User: A leucine on one of my target's helices sits ringed by the hydrophobic side chains of a nanobody. The target is a carrier domain-containing protein from Idiomarinaceae.

Target: MTIREHQLEQMIRDVMDEVAAETGRETLNQIDSQTLLAESGLDSLGLAIVMARLETRLGFDPFARTSDAQFPRTFSELVALYRRQL

Starting nanobody: EVQLVESGGGVVQPGRSLRLSCAASGFSISSYEMHWVRQAPGKGLEWIGNIRVSGGPLYNPSLKSLVTISRDDSTNTLYLQMNSLRAEDTAIYYCAREDDEDERPGFYGLYWGKGTLVTVSS

Backbone model:
């Protein structure tokens, strides 16, 4: 894994856009660190699929060794899950 | 042939508990990420949670205190335990398997069961 943080954030946004398009939805024009994922334009299933695709693209599951896994609530929390594992 | 069959649905009173089953065939559930998803009448799909190939389950934060996902690899069966059921939990409940094929055969690229109806009514 040699992805830089700005590339990680853009990858996450790109995957969110892909999943949204598959369901006829659009994400917010500007998703920033404070954006609640529930208000991003994706439903809860869409967000779960985003995470599943990120696991495939990045090659690791950020929750694999965690017994008390927590679903992220904000965009910054989502990014932090993957940044910690880089 | 990959097949997912949900069961255990029915009419239950508010405040009760219910366990749903998802019998899988054509693959081993221990090798794939498995999901529970529900759809209430007139609503969109709502993700309940998943259970991963390794690690514990992950839940929708709005449902975390009310649900438990588990699996039994010896019977190839996924379970959803629901507690303190409310009228708003009335929905069709689906299990789903993530498919890593480029063609993605179902909605969101998941392989879906047919669902089991849960009605929470007094």
């Amino acid at each position: 894994m040699t992805i830089r943080e700005h590339q990680l954030e853009q990858m996450i946004r790109d995957v969110m856009d892909e999943v949204a398009a598959e369901t006829g939805r659009e994400t917010l024009n500007q998703i920033d660190s404070q954006t609640l994922l529930a208000e991003s334009g994706l439903d809860s299933l869409g967000l779960a699929i985003v995470m599943a695709r990120l696991e495939t693209r990045l090659g690791f599951d950020p929750f694999a060794r965690t017994s008390d896994a927590q679903f992220p609530r904000t965009f910054s929390e989502l990014v932090a899950l993957y940044r910690r594992q880089l | 042939e990959v097949q997912l069959v949900e069961s255990g649905g029915g009419v239950v009173q508010p405040g009760r508990s219910l366990r749903l089953s998802c019998a899988a065939s054509g693959f081993s559930i221990s090798s794939y990420e498995m999901h529970w998803v529900r759809q209430a009448p007139g609503k969109g799909l709502e993700w309940i949670g998943n259970i991963r190939v390794s690690g514990g389950p992950l839940y929708n934060p709005s449902l975390k205190s009310l649900v438990t996902i588990s699996r039994d690899d010896s019977t190839n069966t996924l379970y959803l335990q629901m507690n303190s059921l409310r009228a708003e939990d009335t929905a069709i409940y689906y299990c789903a398997r993530e498919d890593d094929e480029d063609e993605r055969p179902g909605f969101y690229g998941l392989y879906w069961g047919k669902g089991t109806l849960v009605t929470v009514s007094s």

How are mutations judged?

Model: Each design is compared with the reference, the best so far. Structures and effects alike come from a computer model's assessment of the interface, not from measurement. Numbering is sequential along each chain, not an antibody scheme.

User: Binder Arg52, in CDR2, salt-bridges target Asp61, and both touches Phe63 and hydrogen-bonds to its backbone. Is the effect of R52Q positive, negative or null?

Model: Negative for predicted affinity. No reliable pose emerges, but neutral glutamine presumably misses the charge pairing.

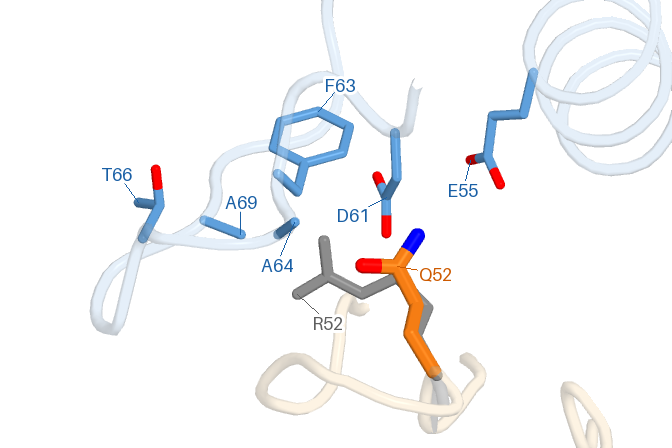
R52Q overlaid on the reference pose, old side chain gray and new orange, with target residues including Asp61 and Phe63 blue. Dashes in these pictures mark polar contacts in a single prediction; a bond that most other predictions lack is treated as absent in the text.

User: In CDR3, Glu98 has no stable contact, while Arg104 pairs with target Glu22 and lies against target Arg53. Is binding better with E98W and R104D?

Model: No, it is predicted to be worse, with an uncertain pose. Aspartate may repel Glu22, or tryptophan may crowd the interface.

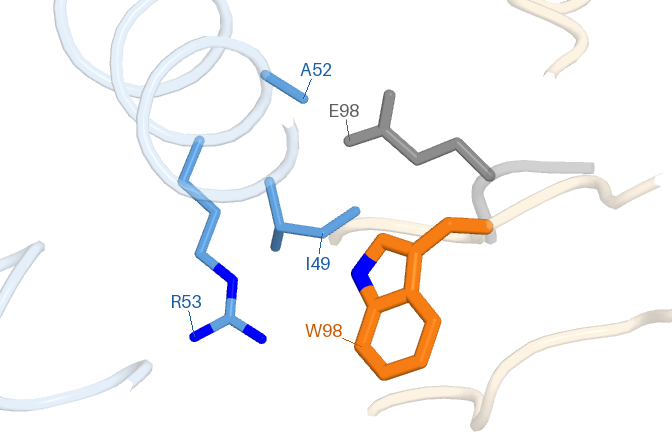
E98W overlaid on the reference pose, near target Ile49, Ala52 and Arg53.

User: CDR2's Leu58 rests on target Phe63, Ala69, Gln70 and Phe71. Does L58M give better affinity than the reference?

Model: No, modelled affinity is about equal. Methionine keeps both phenylalanines and trades the others for target Met51, apparently an even exchange.

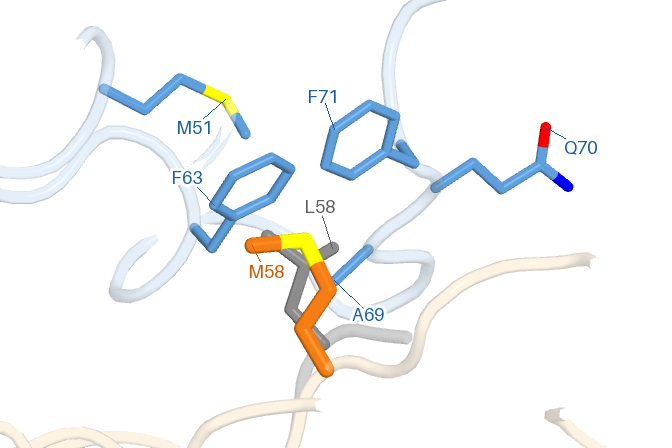
L58M with target Met51, Phe63 and Phe71.

User: CDR2's Gly55 grazes target Phe63 and Ala64. Would you keep G55V or drop it?

Model: Drop it; predicted binding suffers. The pose is unresolved, though the loop may need glycine's small size or flexibility.

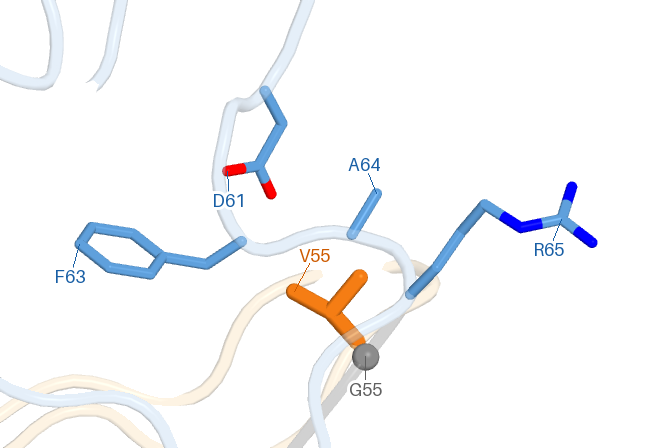
G55V overlaid on the reference pose, near target Phe63 and Ala64.

User: Also in CDR2, Val53 has no lasting contact and Gly56 skims target Thr66. Which way does binding move with V53R and G56T?

Model: Sharply upward in the prediction, making this the reference. The new arginine has no steady partner, and the threonine only brushes target Phe63, Thr66 and Ala69. Binder Arg52 gains a salt bridge to target Glu55, while binder Glu33 nears Asp61. Added positive charge may suit this acidic patch, but neither mutation can be credited alone.

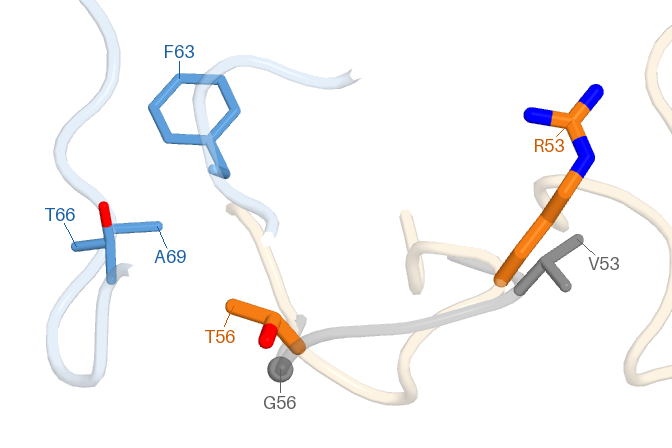
V53R and G56T with target Phe63, Thr66 and Ala69.

User: Binder Leu58 retains its partners in this reference. What is the effect of L58M now?

Model: Negative for computed affinity. Methionine gains target Met51 and loses Gln70. Those contacts don't explain the different outcome; perhaps the altered loop is less accommodating.

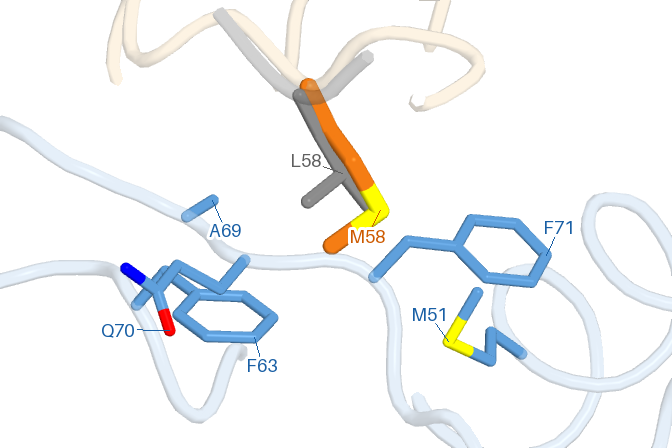
L58M with target Met51, Phe63, Ala69, Gln70 and Phe71.

User: CDR3's Asp99 has no regular contact. Does the nanobody bind better with D99R?

Model: Yes, predicted binding improves, and this becomes the reference. The arginine's only evident interaction, a like charge near target Arg53, doesn't account for that.

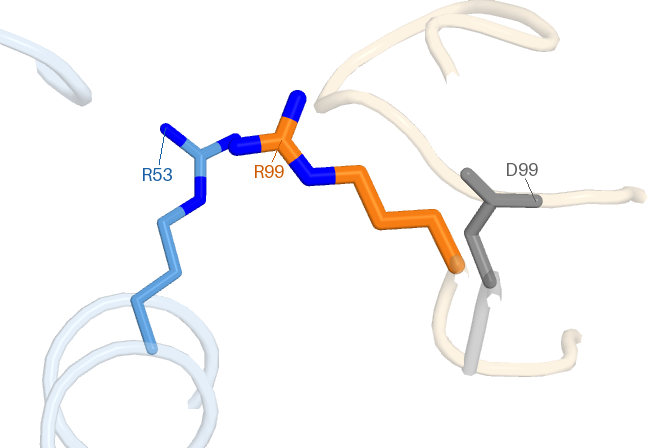
D99R with target Arg53.

User: CDR1's Glu33 lies near target Glu55 and Asp61. Does E33V beat the reference?

Model: Yes, expected affinity is better, so it carries forward. Valine packs against target Ala52, probably relieving repulsion between acids. Binder His35 now meets target Ala48, while binder Arg53 and Ser54 hydrogen-bond to target Thr56 and Asp61, respectively. Some contacts go, including binder Trp47's backbone bond to target Ser44.

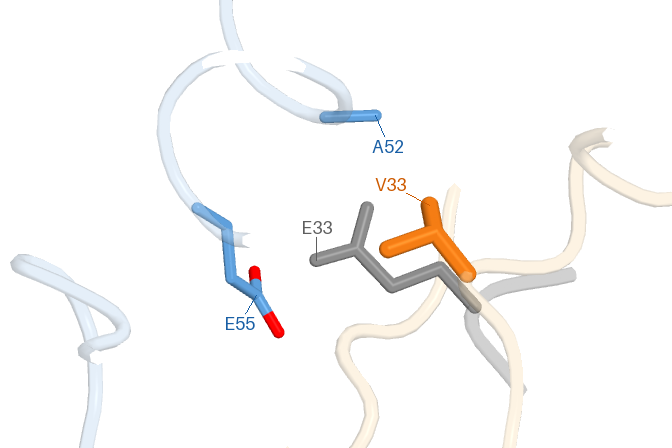
E33V with target Ala52 and Glu55.

User: Binder Arg53 now salt-bridges target Glu55 and bonds to target Thr56. Keep R53Y or drop it?

Model: Drop it; modelled binding weakens. Tyrosine merely leans on Glu55, likely a poor replacement for those polar links.

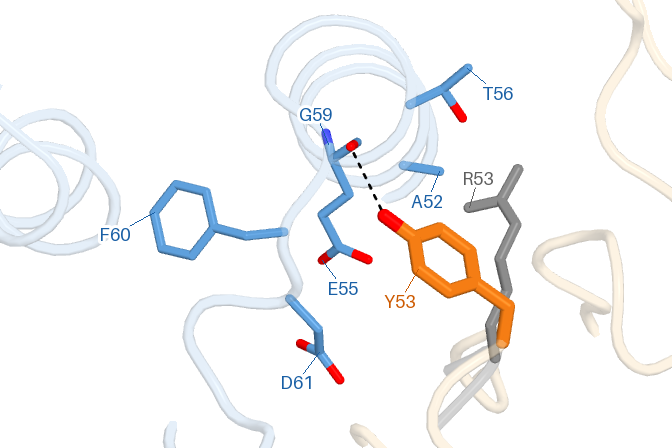
R53Y with target Glu55 and Thr56.

User: Binder Glu98 now touches target Ala52. CDR3's Tyr108 covers target Thr23, Leu45 and Ile49 and hydrogen-bonds to Asp43. Where does binding go with E98L and Y108H?

Model: Downward, by prediction. Leucine still touches Ala52, while histidine gives up Ile49 and Asp43. Either mutation could be responsible.

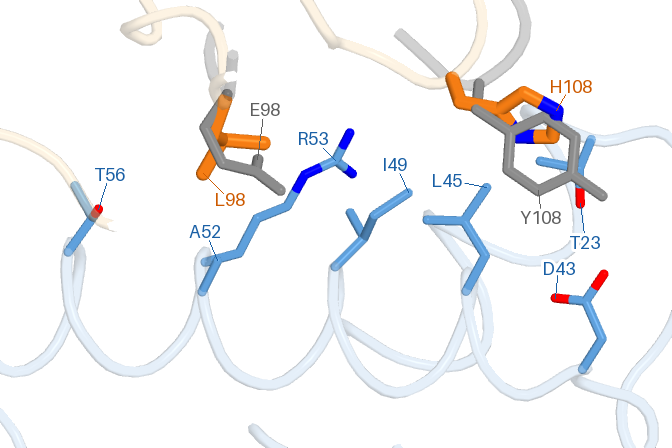
E98L and Y108H with target Thr23, Asp43, Leu45, Ile49 and Ala52.

User: Y108R alone replaces that tyrosine and its bond to target Asp43. Positive, negative or null?

Model: Null for predicted affinity. Arginine keeps target Thr23 and Leu45, and a salt bridge to Asp43 may offset losing Ile49.

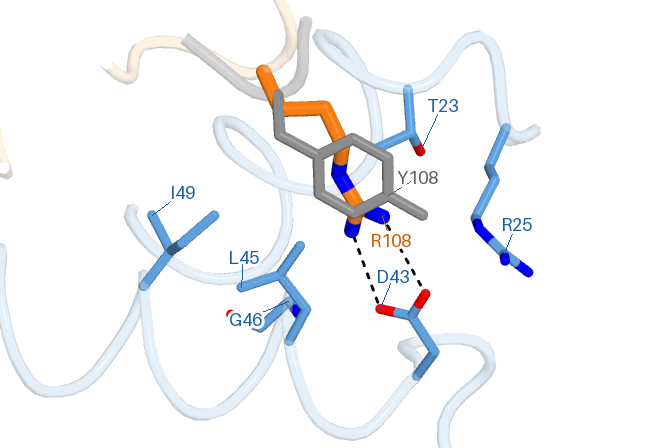
Y108R with target Thr23, Asp43 and Leu45.

User: Binder Arg99 now pairs with target Glu22, still near target Arg53. Is binding better with R99Q?

Model: No, it is computed to be about the same. Glutamine just grazes target Arg53, so lost attraction and lost repulsion may cancel.

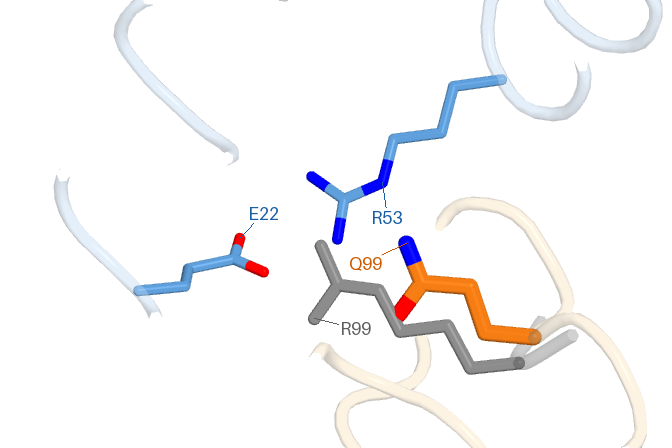
R99Q with target Glu22 and Arg53.

User: Does Y108Q, removing the ring from target Thr23, Leu45 and Ile49, improve on the reference?

Model: No, expected affinity is about equal. Glutamine hydrogen-bonds to target Arg25 and the Thr23 backbone, plausibly compensating for reduced packing.

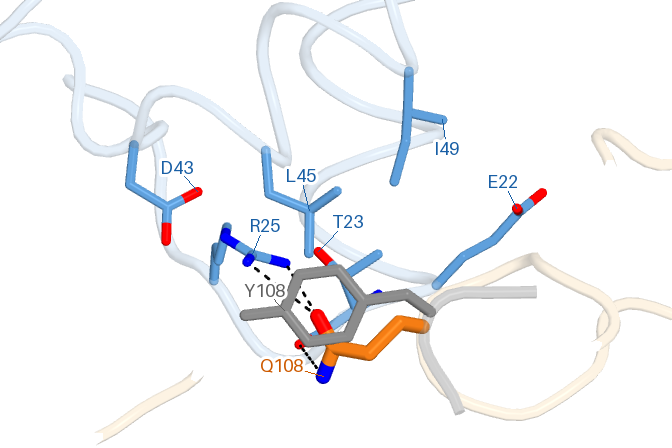
Y108Q with target Thr23 and Arg25.

User: Binder Ser54 bonds to target Asp61 and touches Ala64; binder Leu58 now spans target Met51, Phe63, Ala69, Gln70 and Phe71. Would you keep S54F with L58G?

Model: Drop it; predicted binding suffers badly. Neither new residue holds a contact, and binder Arg52 loses its bridge to target Glu55. Uncovering the hydrophobic patch is probably costly, though the phenylalanine may share the blame.

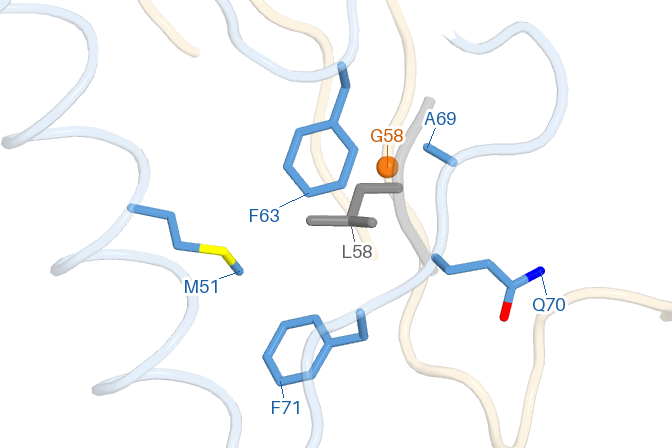
L58G with target Met51, Phe63 and Phe71.

User: Binder Arg53 holds target Glu55 and Thr56, while binder Tyr59 scarcely reaches Phe71. Which way does binding move with R53S and Y59I?

Model: Downward in the model. Serine hydrogen-bonds to Glu55, and isoleucine finds no stable partner. Losing the salt bridge would fit the R53Y result, but it isn't isolated here.

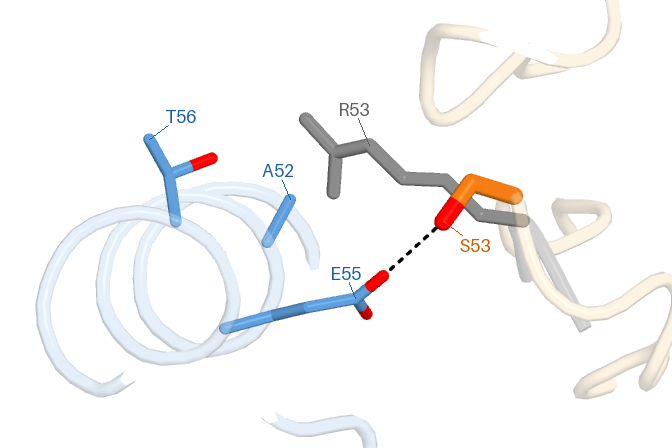
R53S with target Ala52, Glu55 and Thr56.

User: What is the effect of Y108L, which removes the hydroxyl bonded to target Asp43?

Model: Null for computed affinity. Leucine still covers target Thr23, Leu45 and Ile49 and adds a backbone hydrogen bond with target Arg53, while binder Arg99 loses its bridge to Glu22. The retained packing seems sufficient.

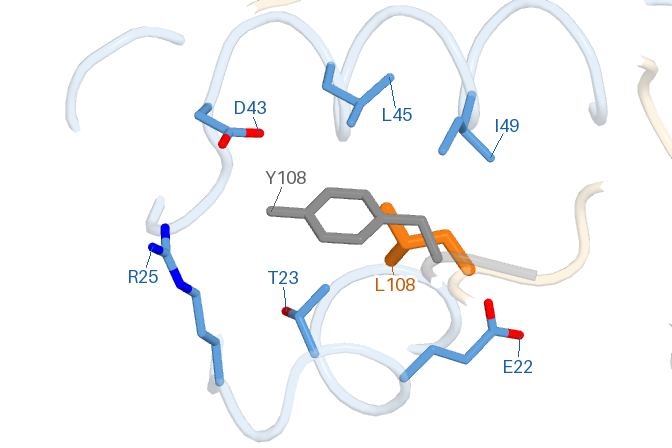
Y108L with target Thr23, Leu45 and Ile49.

User: Binder Val33 sits on target Ala52, and binder Thr56 on target Phe63. Is binding better with V33Y and T56M?

Model: No, it is predicted to be worse. Tyrosine keeps Ala52 and bonds to target Glu55, while methionine only skims Phe63 and Thr66. Binder Arg52, Arg53 and Ser54 lose polar links, suggesting that bulk at either position unsettles CDR2.

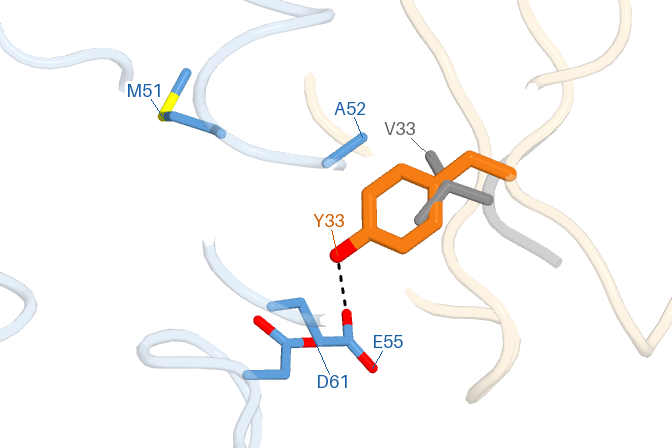
V33Y with target Ala52, Glu55 and Asp61.

User: Does L58H, replacing the leucine amid target Met51, Phe63 and Phe71, give better affinity than the reference?

Model: No, modelled affinity is far poorer. Histidine bonds to target Asp61 but keeps only Phe63 from that patch, and binder Ser54 loses its contacts. A polar ring seems ill suited to this greasy surface.

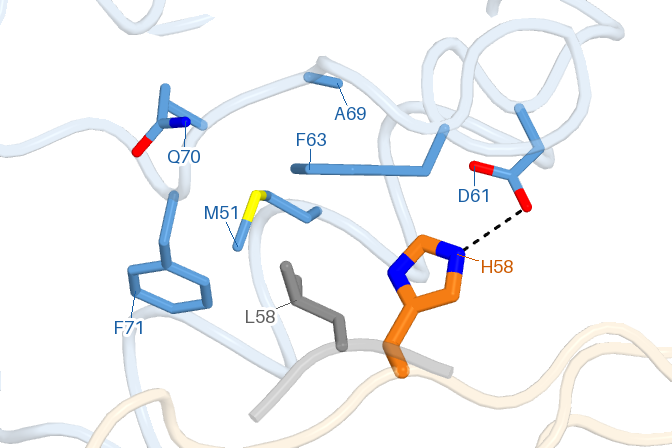
L58H with target Met51, Asp61, Phe63 and Phe71.

User: Binder Thr56 rests against target Phe63. Keep T56V or drop it?

Model: Either way; predicted binding doesn't shift, so the reference stands. Similarly shaped valine also meets Phe63, suggesting the hydroxyl is dispensable.

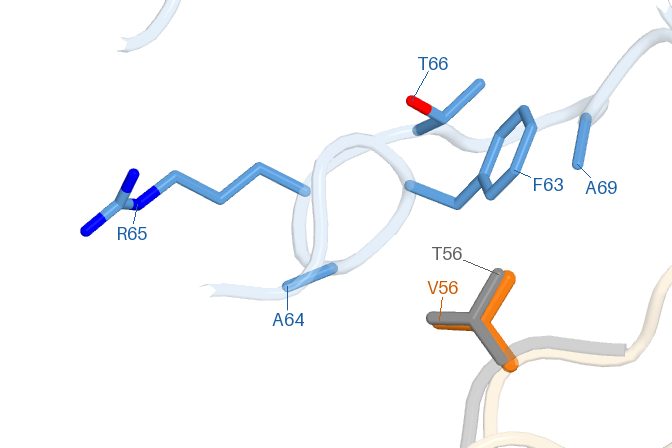
T56V with target Phe63, Thr66 and Ala69.

User: Which design is best overall?

Model: The one carrying E33V, V53R, G56T and D99R. It is predicted to bind far better than the start, with a confidently modelled interface.

Its sequence: EVQLVESGGGVVQPGRSLRLSCAASGFSISSYVMHWVRQAPGKGLEWIGNIRRSGTPLYNPSLKSLVTISRDDSTNTLYLQMNSLRAEDTAIYYCARERDEDERPGFYGLYWGKGTLVTVSS

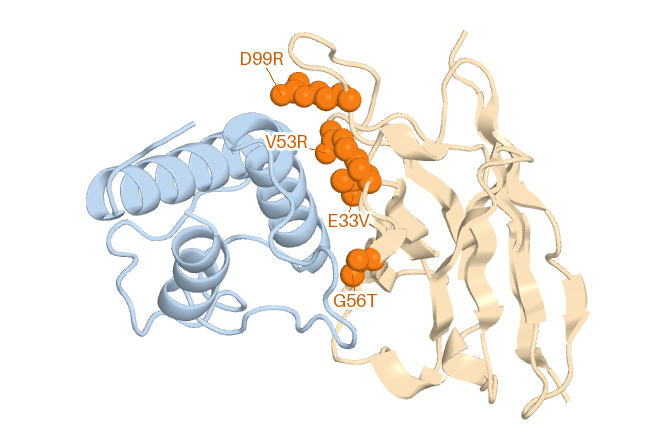
The whole complex, target pale blue and binder pale orange, with the mutated side chains as orange spheres.

User: What does this target want from a binder?

Model: The predictions favor arginines at binder positions 52 and 53, facing the acidic patch of target Glu55 and Asp61, and leucine at 58 against target Met51, Phe63 and Phe71. Around them they favor compact binder residues: uncharged valine at 33, glycine at 55, threonine or valine at 56, and possibly serine at 54.

Framework Val37, Trp47 and Trp112 surround target Leu45, though no mutation probes them. CDR3 allows more choice: tyrosine, arginine, glutamine or leucine at 108, and arginine or glutamine at 99.

The predictions argue against acids at binder positions 33 and 99, removing either CDR2 arginine, adding bulk at 55, and especially giving up the hydrophobic packing at 58.